A leucine on one strand of bacterial holo-[acyl-carrier-protein] synthase offers a binder both a nonpolar side chain to pack against and a backbone open to hydrogen bonds. All structures and binding outcomes here come from computation, not measurement.

The target sequence: MLQIHQGVDIVEVTRFKKVFQKNKDLASDVFTEKERAYCLSRKDPYIHFAGRFAAKEACLKALGMGLSTGIDHTLREIEVLASASGKPVLSVKGWAARTSKRQKINQLTVSISHSANYAVATVILVGNKN

The starting minibinder: MEKLYAKVKKDSKGDYRVIVYSKDKKKPEKVEFVVPLDDDDYVLISFPFGGKDRSLTVEKKSGRVYVKILR

In silico complex, binder last:
């Protein structure tokens, strides 16, 4: 039986930036070293951080997980990098990856967009389940 | 859909390098991932290849690494 799972998340950049600046450990708890290096190299780092945060949250929502204790470590396990073309590469490991295996996920797509003060991401997972 | 192949090599630092390619001679495209893997890790990766989103899994079981190209 074909199953489609989807998640969407929208992040207000200025509010996200304030939270990030107040919590000194948050960047390393949520983002990998590769993600931080990429975002900090951009002219406006926080719109890129917000886009990656939105993608991580959308992925968790698509897996059926909205909020949980210890969510910051789970978010780091969902890594968003840029390909040579600038399109996202999404790597999922840990609890989220094991959940995707139980759901027999065999396709994953992600889209990230931003405009002005907002970043939005969508994630679609496709799988076959009895 | 274009058939993809994968090779896995362990580098000198102990990381796993996953190389994805097609055998299409007209446009030889190659994509590479460095995947840190602990025992019993399972990793799902979505990446652009040939203008489409493709997926693969990487799994380490009993010290051996398995790569599966998904649709």
């Amino acid at each position: 039986m074909l199953q489609i799972h989807q998640g969407v998340d929208i992040v207000e950049v200025t509010r996200f930036k304030k939270v990030f600046q107040k919590n000194k450990d948050l960047a390393s708890d949520v983002f990998t070293e590769k993600e931080r290096a990429y975002c900090l190299s951009r002219k406006d780092p926080y719109i890129h951080f917000a886009g990656r945060f939105a993608a991580k949250e959308a992925c968790l929502k698509a897996l059926g997980m909205g909020l949980s204790t210890g969510i910051d470590h789970t978010l780091r396990e969902i890594e968003v990098l840029a390909s040579a073309s600038g399109k996202p590469v999404l790597s999922v490991k840990g609890w989220a990856a094991r959940t995707s295996k139980r759901q027999k996920i065999n396709q994953l797509t992600v889209s990230i967009s931003h405009s002005a003060n907002y970043a939005v991401a969508t994630v679609i997972l496709v799988g076959n389940k009895n | 859909m274009e058939k993809l192949y994968a090779k896995v090599k362990k580098d000198s630092k102990g990381d796993y390098r996953v190389i994805v390619y097609s055998k299409d001679k007209k446009k030889p495209e190659k994509v590479e991932f460095v995947v840190p893997l602990d025992d019993d890790d399972y990793v799902l990766i979505s990446f652009p290849f040939g203008g489409k989103d493709r997926s693969l899994t990487v799994e380490k079981k009993s010290g051996r690494v398995y790569v599966k190209i998904l649709r």

That leucine is Leu108. The binder's fourth strand pairs with the target backbone, Leu44 with Val92 and Ser46 with Leu90, and both binder residues rest against Leu108. Throughout, Lys34 and residues numbered above 71 belong to the target, and the others to the binder.

The first candidate is P36N/L44I/F47P. Originally, Pro36 grazes Lys93, Leu44 holds Val92 and Leu108, and Phe47 covers Val89. Predicted affinity falls sharply, and no reliable complex emerges. Proline, lacking an amide hydrogen, may disrupt the pairing strand, though no change is isolated.

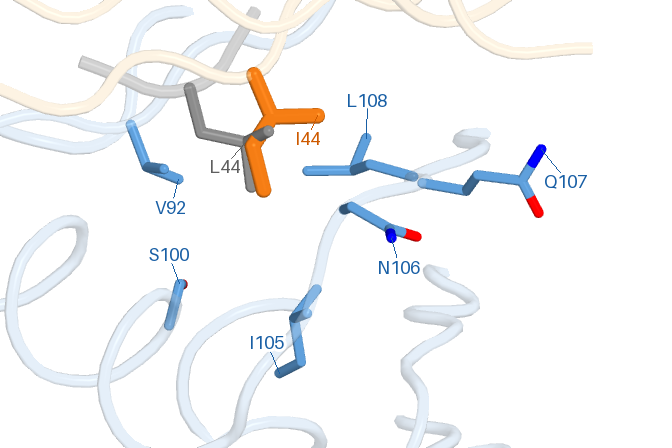
L44I near Val92 and Leu108, with the old side chain gray, the new one orange and target residues blue. These views use one predicted model apiece and draw its polar contacts as dashes; the text follows the consensus of the predictions, so the two can differ.

L70I alters a leucine that lies against Asn106. It scores below the starting design. Isoleucine keeps that contact and adds Gln107, so the contacts leave the loss unexplained.

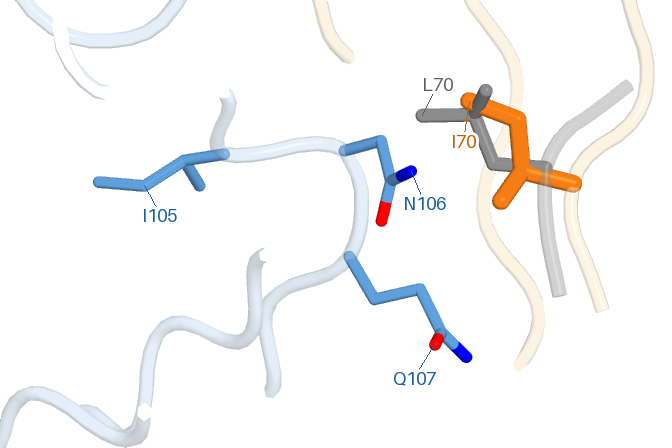
L70I beside target Ile105, Asn106 and Gln107.

Y42E replaces a tyrosine resting on Ala97 and Lys101 of a target helix. The change is computed to be strongly unfavorable. Glutamate forms a salt bridge with Lys101, but Phe33 and Phe47 leave Val89, suggesting that the new charge shifts the binder's seating.

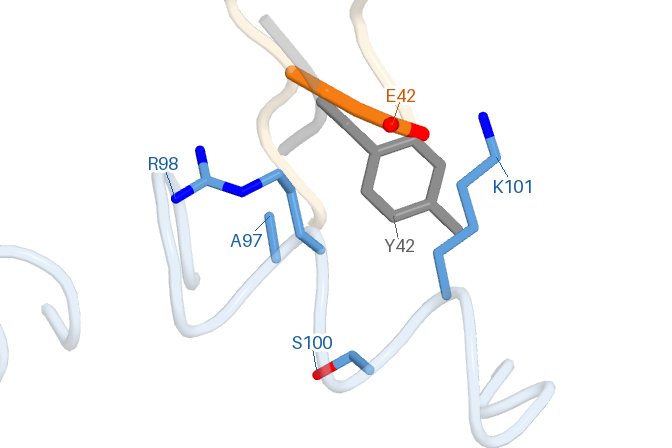
Y42E near target Ala97 and Lys101.

D53L puts leucine where aspartate touches Thr109. Predicted affinity falls. Leucine packs against Gln107 and Thr109 and makes a backbone hydrogen bond to Gln107, yet both phenylalanines again lose Val89, which may outweigh the local gain.

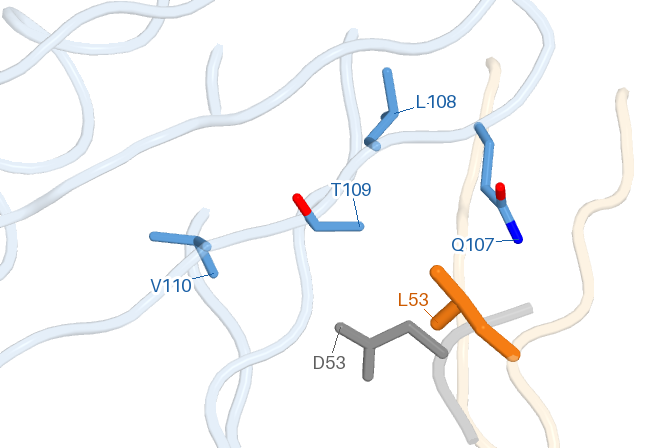
D53L alongside target Gln107 and Thr109.

S55D changes a serine that hydrogen-bonds to the Leu108 backbone. It is predicted to impair binding. Aspartate keeps the bond and reaches Gln107, while Asp53 loses Thr109, perhaps because the neighboring carboxylates repel.

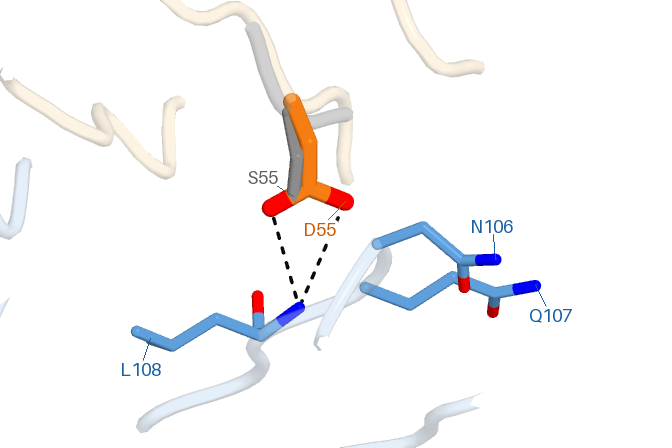
S55D near target Gln107 and Leu108.

L44V/I45F/D53E alters Leu44 at Val92 and Leu108, Ile45 at Ser91, and Asp53 at Thr109. It scores far below the start and cannot be placed confidently. A shorter side chain beside a bulkier one could spoil the strand's fit, but the effects cannot be separated.

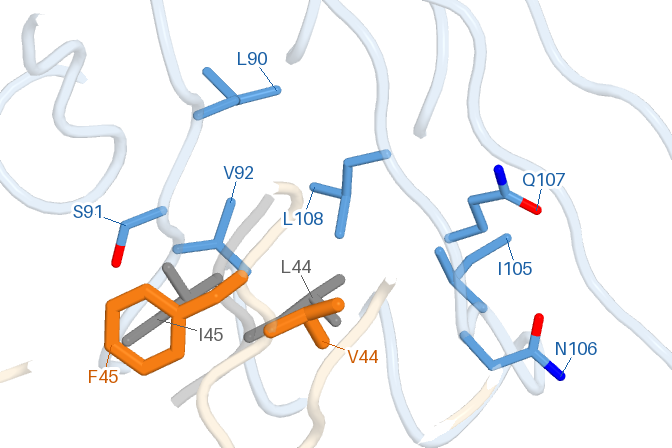
L44V/I45F with target Ser91, Val92 and Leu108.

In F47I/D53S/L70K, the outgoing residues touch Val89, Thr109 and Asn106, respectively. The combination is computed to be unfavorable. Those contacts survive, Ser53 hydrogen-bonds to Thr109 and the Leu108 backbone, and Lys70 reaches Gln107. Nothing in these contacts accounts for the decline.

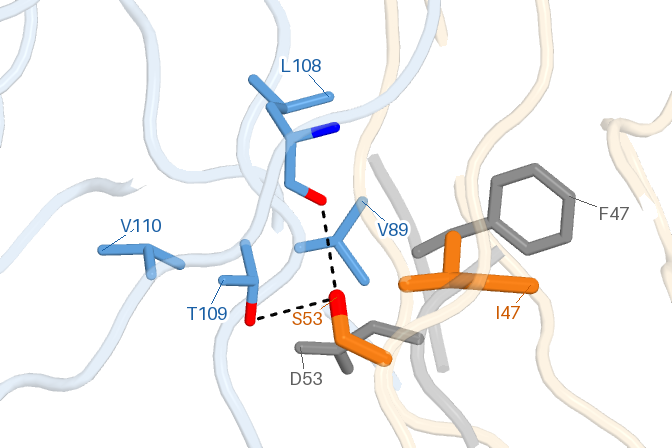
F47I/D53S with target Val89, Leu108 and Thr109.

I45V trims a carbon from the isoleucine lying on Ser91. Predicted affinity rises, making this the current lead. Valine only brushes the target strand, but Asp15 gains a salt bridge to Lys34, Val34 packs against that lysine, and Pro36 meets Ser91. The smaller side chain may let the binder settle differently, at the cost of Glu59's salt bridge to Lys101.

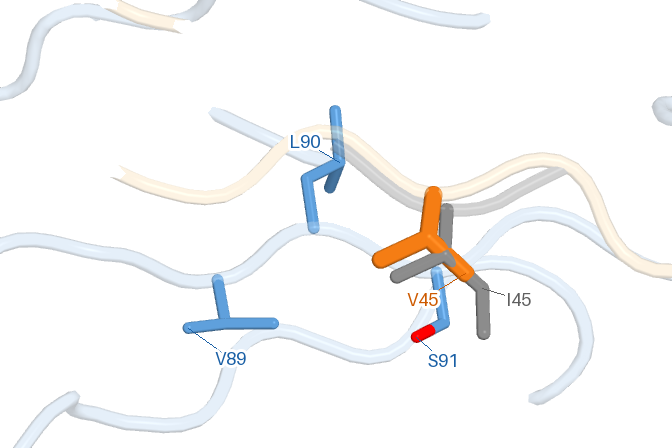
I45V facing target Val89, Leu90 and Ser91.

Built on that lead, V34K/Y42W/V45Y changes Val34 at Lys34, Tyr42 at Ala97 and Lys101, and the lightly engaged Val45. Predicted affinity drops steeply. Tryptophan keeps the helix contacts and Tyr45 meets Ser91, but the new lysine finds no steady partner and Asp15 loses its salt bridge. Repulsion from target Lys34 and renewed bulk at position 45 are both plausible causes.

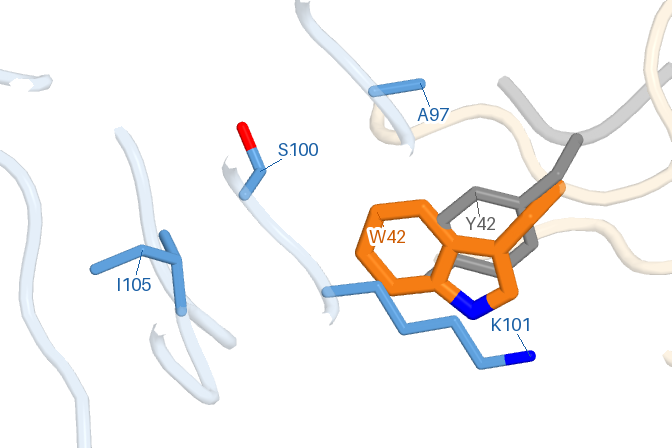
Y42W against target Ala97 and Lys101.

G51L adds a side chain to a loop glycine that skims Lys87. It scores far below the current lead, with no dependable binding arrangement. The loop may need glycine's unusual backbone angles, or simply lack room.

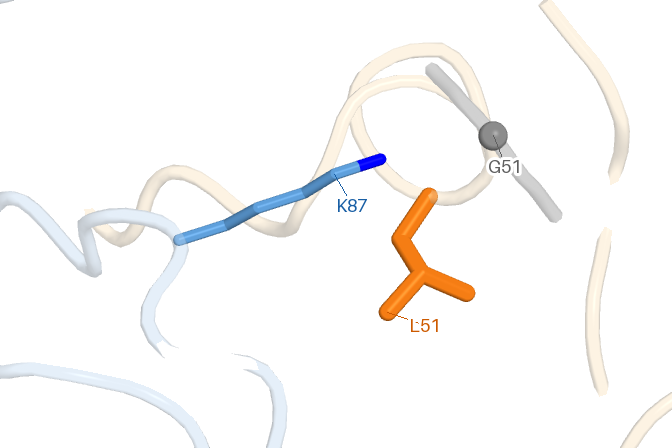
G51L near target Lys87, with the variant laid onto the earlier design's pose.

Y42P removes the aromatic ring from Ala97 and Lys101. Predicted binding is essentially unchanged, and the lead keeps tyrosine. Proline makes only glancing contacts, while Val43 gains Ser91. The ring thus seems dispensable here, hinting that Y42E suffers from what glutamate introduces.

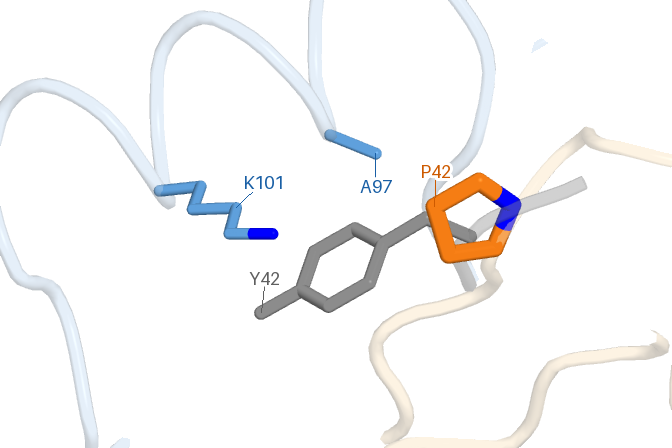
Y42P beside target Ala97 and Lys101.

S46G strips the side chain from a serine that pairs with Leu90 and both packs against Leu108 and hydrogen-bonds to its backbone. The change is predicted to impair binding. Glycine retains only the Leu90 pairing, and Pro36 and Asp38 lose their hold on Lys93. Either loss could explain the result.

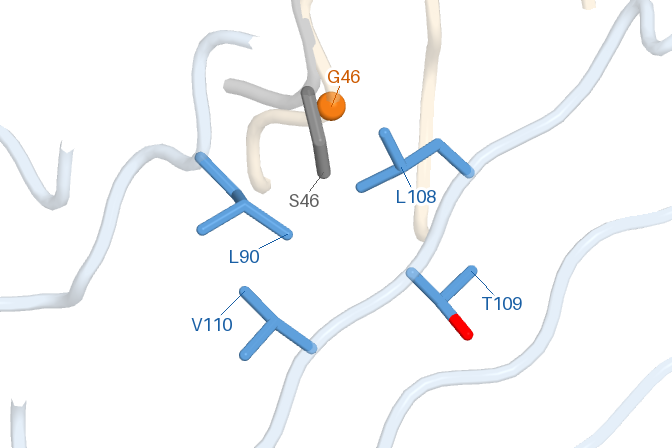
S46G near target Leu90 and Leu108.

V34T introduces a hydroxyl where binder Val34 leans on target Lys34. It scores level with the current lead and is not kept. Threonine scarcely reaches the lysine, but new packing of Leu44 on Ile105 and Val45 on Ser91 may compensate.

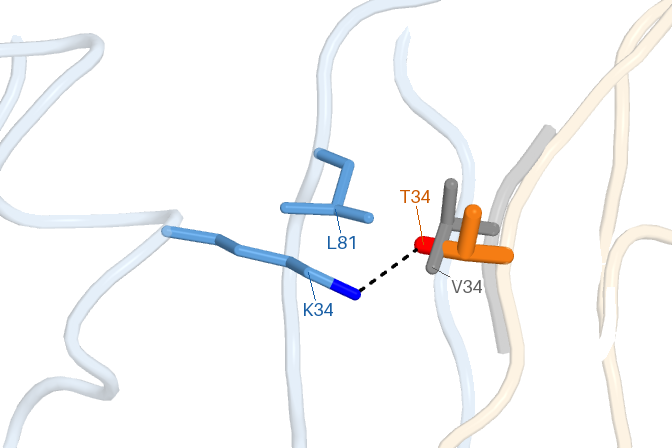
V34T beside target Lys34 and Leu81.

D38F/Y42W/P48D replaces Asp38, salt-bridged to Lys93, along with Tyr42 on the helix and Pro48 on Ser83 and Lys87. The set is computed to be highly unfavorable and yields no trustworthy complex. Losing the charge pair or proline's rigidity might be responsible, though tryptophan cannot be cleared.

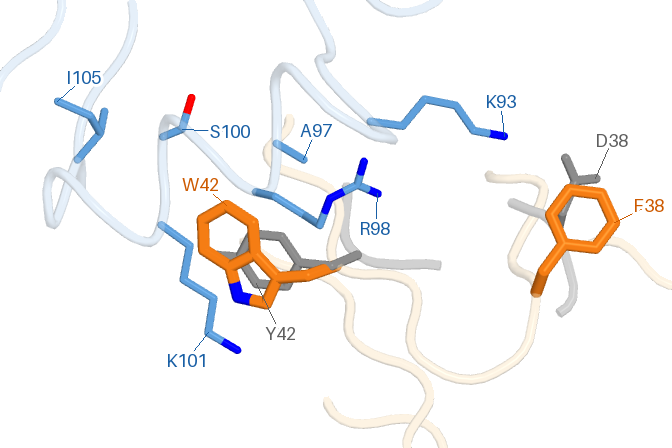
D38F/Y42W with target Lys93, Ala97 and Lys101.

Y42A/V43F/D53N alters Tyr42 on the helix, Val43 lightly touching Ser91 through Lys93, and Asp53, now hydrogen-bonded to Thr109 and the Val110 backbone. Predicted affinity falls a long way. Ala42 pairs with the Gly94 backbone and Phe43 covers Ser91 and Lys93, but Asn53 makes little contact, and the Asp15 salt bridge and Phe33's packing on Val89 disappear. These losses probably outweigh the gains.

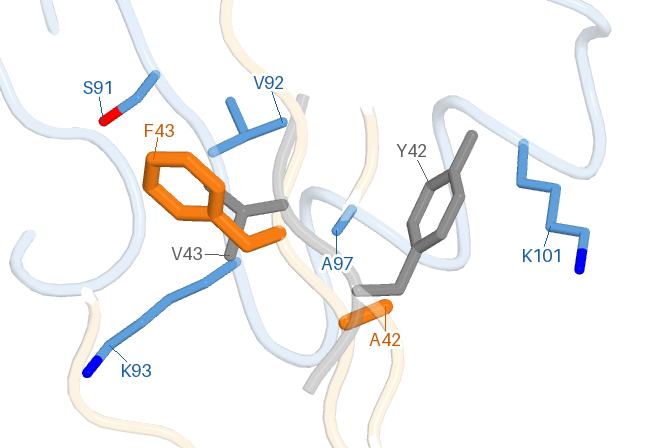
Y42A/V43F near target Ser91, Lys93 and Ala97.

V35P/P36S/S46G changes Val35, which grazes Ser91, Pro36 on Ser91 and Lys93, and Ser46 at Leu90 and Leu108. It scores above the current lead and replaces it. Ser36 hydrogen-bonds to Glu79 through both backbone and side chain, Pro35 makes only faint contact, and Gly46 keeps the Leu90 pairing. Phe33 also gains Leu81. Since S46G alone is computed to be unfavorable, the loop changes likely supply the benefit, perhaps with proline positioning the serine.

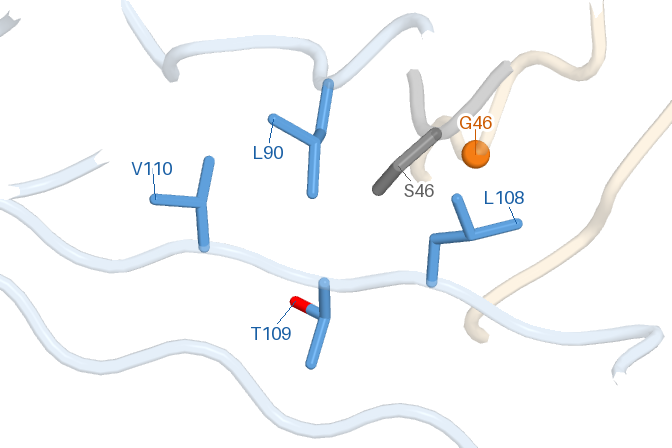
S46G with target Leu90, Leu108 and Thr109.

P35I/G46A/S55D acts on the new lead's loosely touching Pro35, on Gly46 paired with Leu90, and on Ser55, now bonded to the Asn106 backbone. It is predicted to impair binding severely. Ala46 packs against Leu108, Asp55 bonds to that residue's backbone, and Ile35 brushes Leu81 and Ser91, but Ser36 loses Glu79. This fits a loop-shaping role for proline, although S55D also scores lower alone in the starting design.

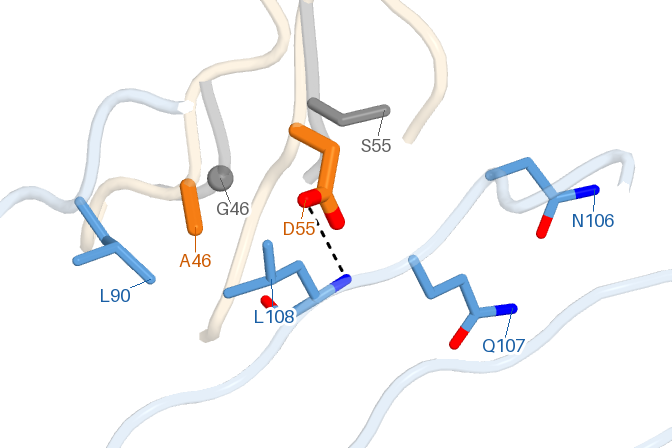
G46A/S55D near target Leu90, Asn106 and Leu108.

The best design overall carries V35P/P36S/I45V/S46G and scores far above the start, with a confidently predicted interface.

Its sequence: MEKLYAKVKKDSKGDYRVIVYSKDKKKPEKVEFVPSLDDDDYVLVGFPFGGKDRSLTVEKKSGRVYVKILR

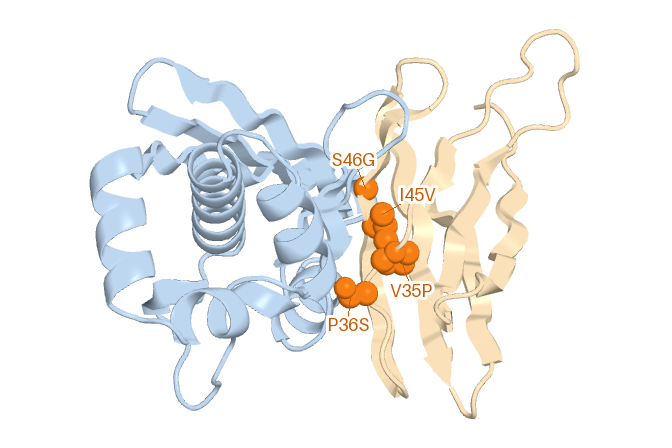
The final complex, with the target pale blue, the binder pale orange and side chains that differ from the start as orange spheres.

The predictions favor a binder strand that pairs with target Leu90 and Val92, with leucine at position 44 reaching Leu108 and a compact valine at 45. Glycine at 46 is favored only in company with Pro35 and Ser36, whose small polar side chain engages Glu79. Around this core, the best model sets Phe33 and Phe47 on Val89 and Pro48 on Lys87, and answers target lysines with acids: Asp15 for Lys34, Asp38 and Asp41 for Lys93. Position 42 accepts tyrosine or proline.

The predictions also favor keeping Gly51, Asp53, Ser55 and Leu70, and avoiding glutamate at 42. Aromatic bulk at 45 and lysine at binder position 34 look unfavorable too, though they appear only alongside other changes. A new local contact often brings no predicted benefit when established contacts elsewhere are lost.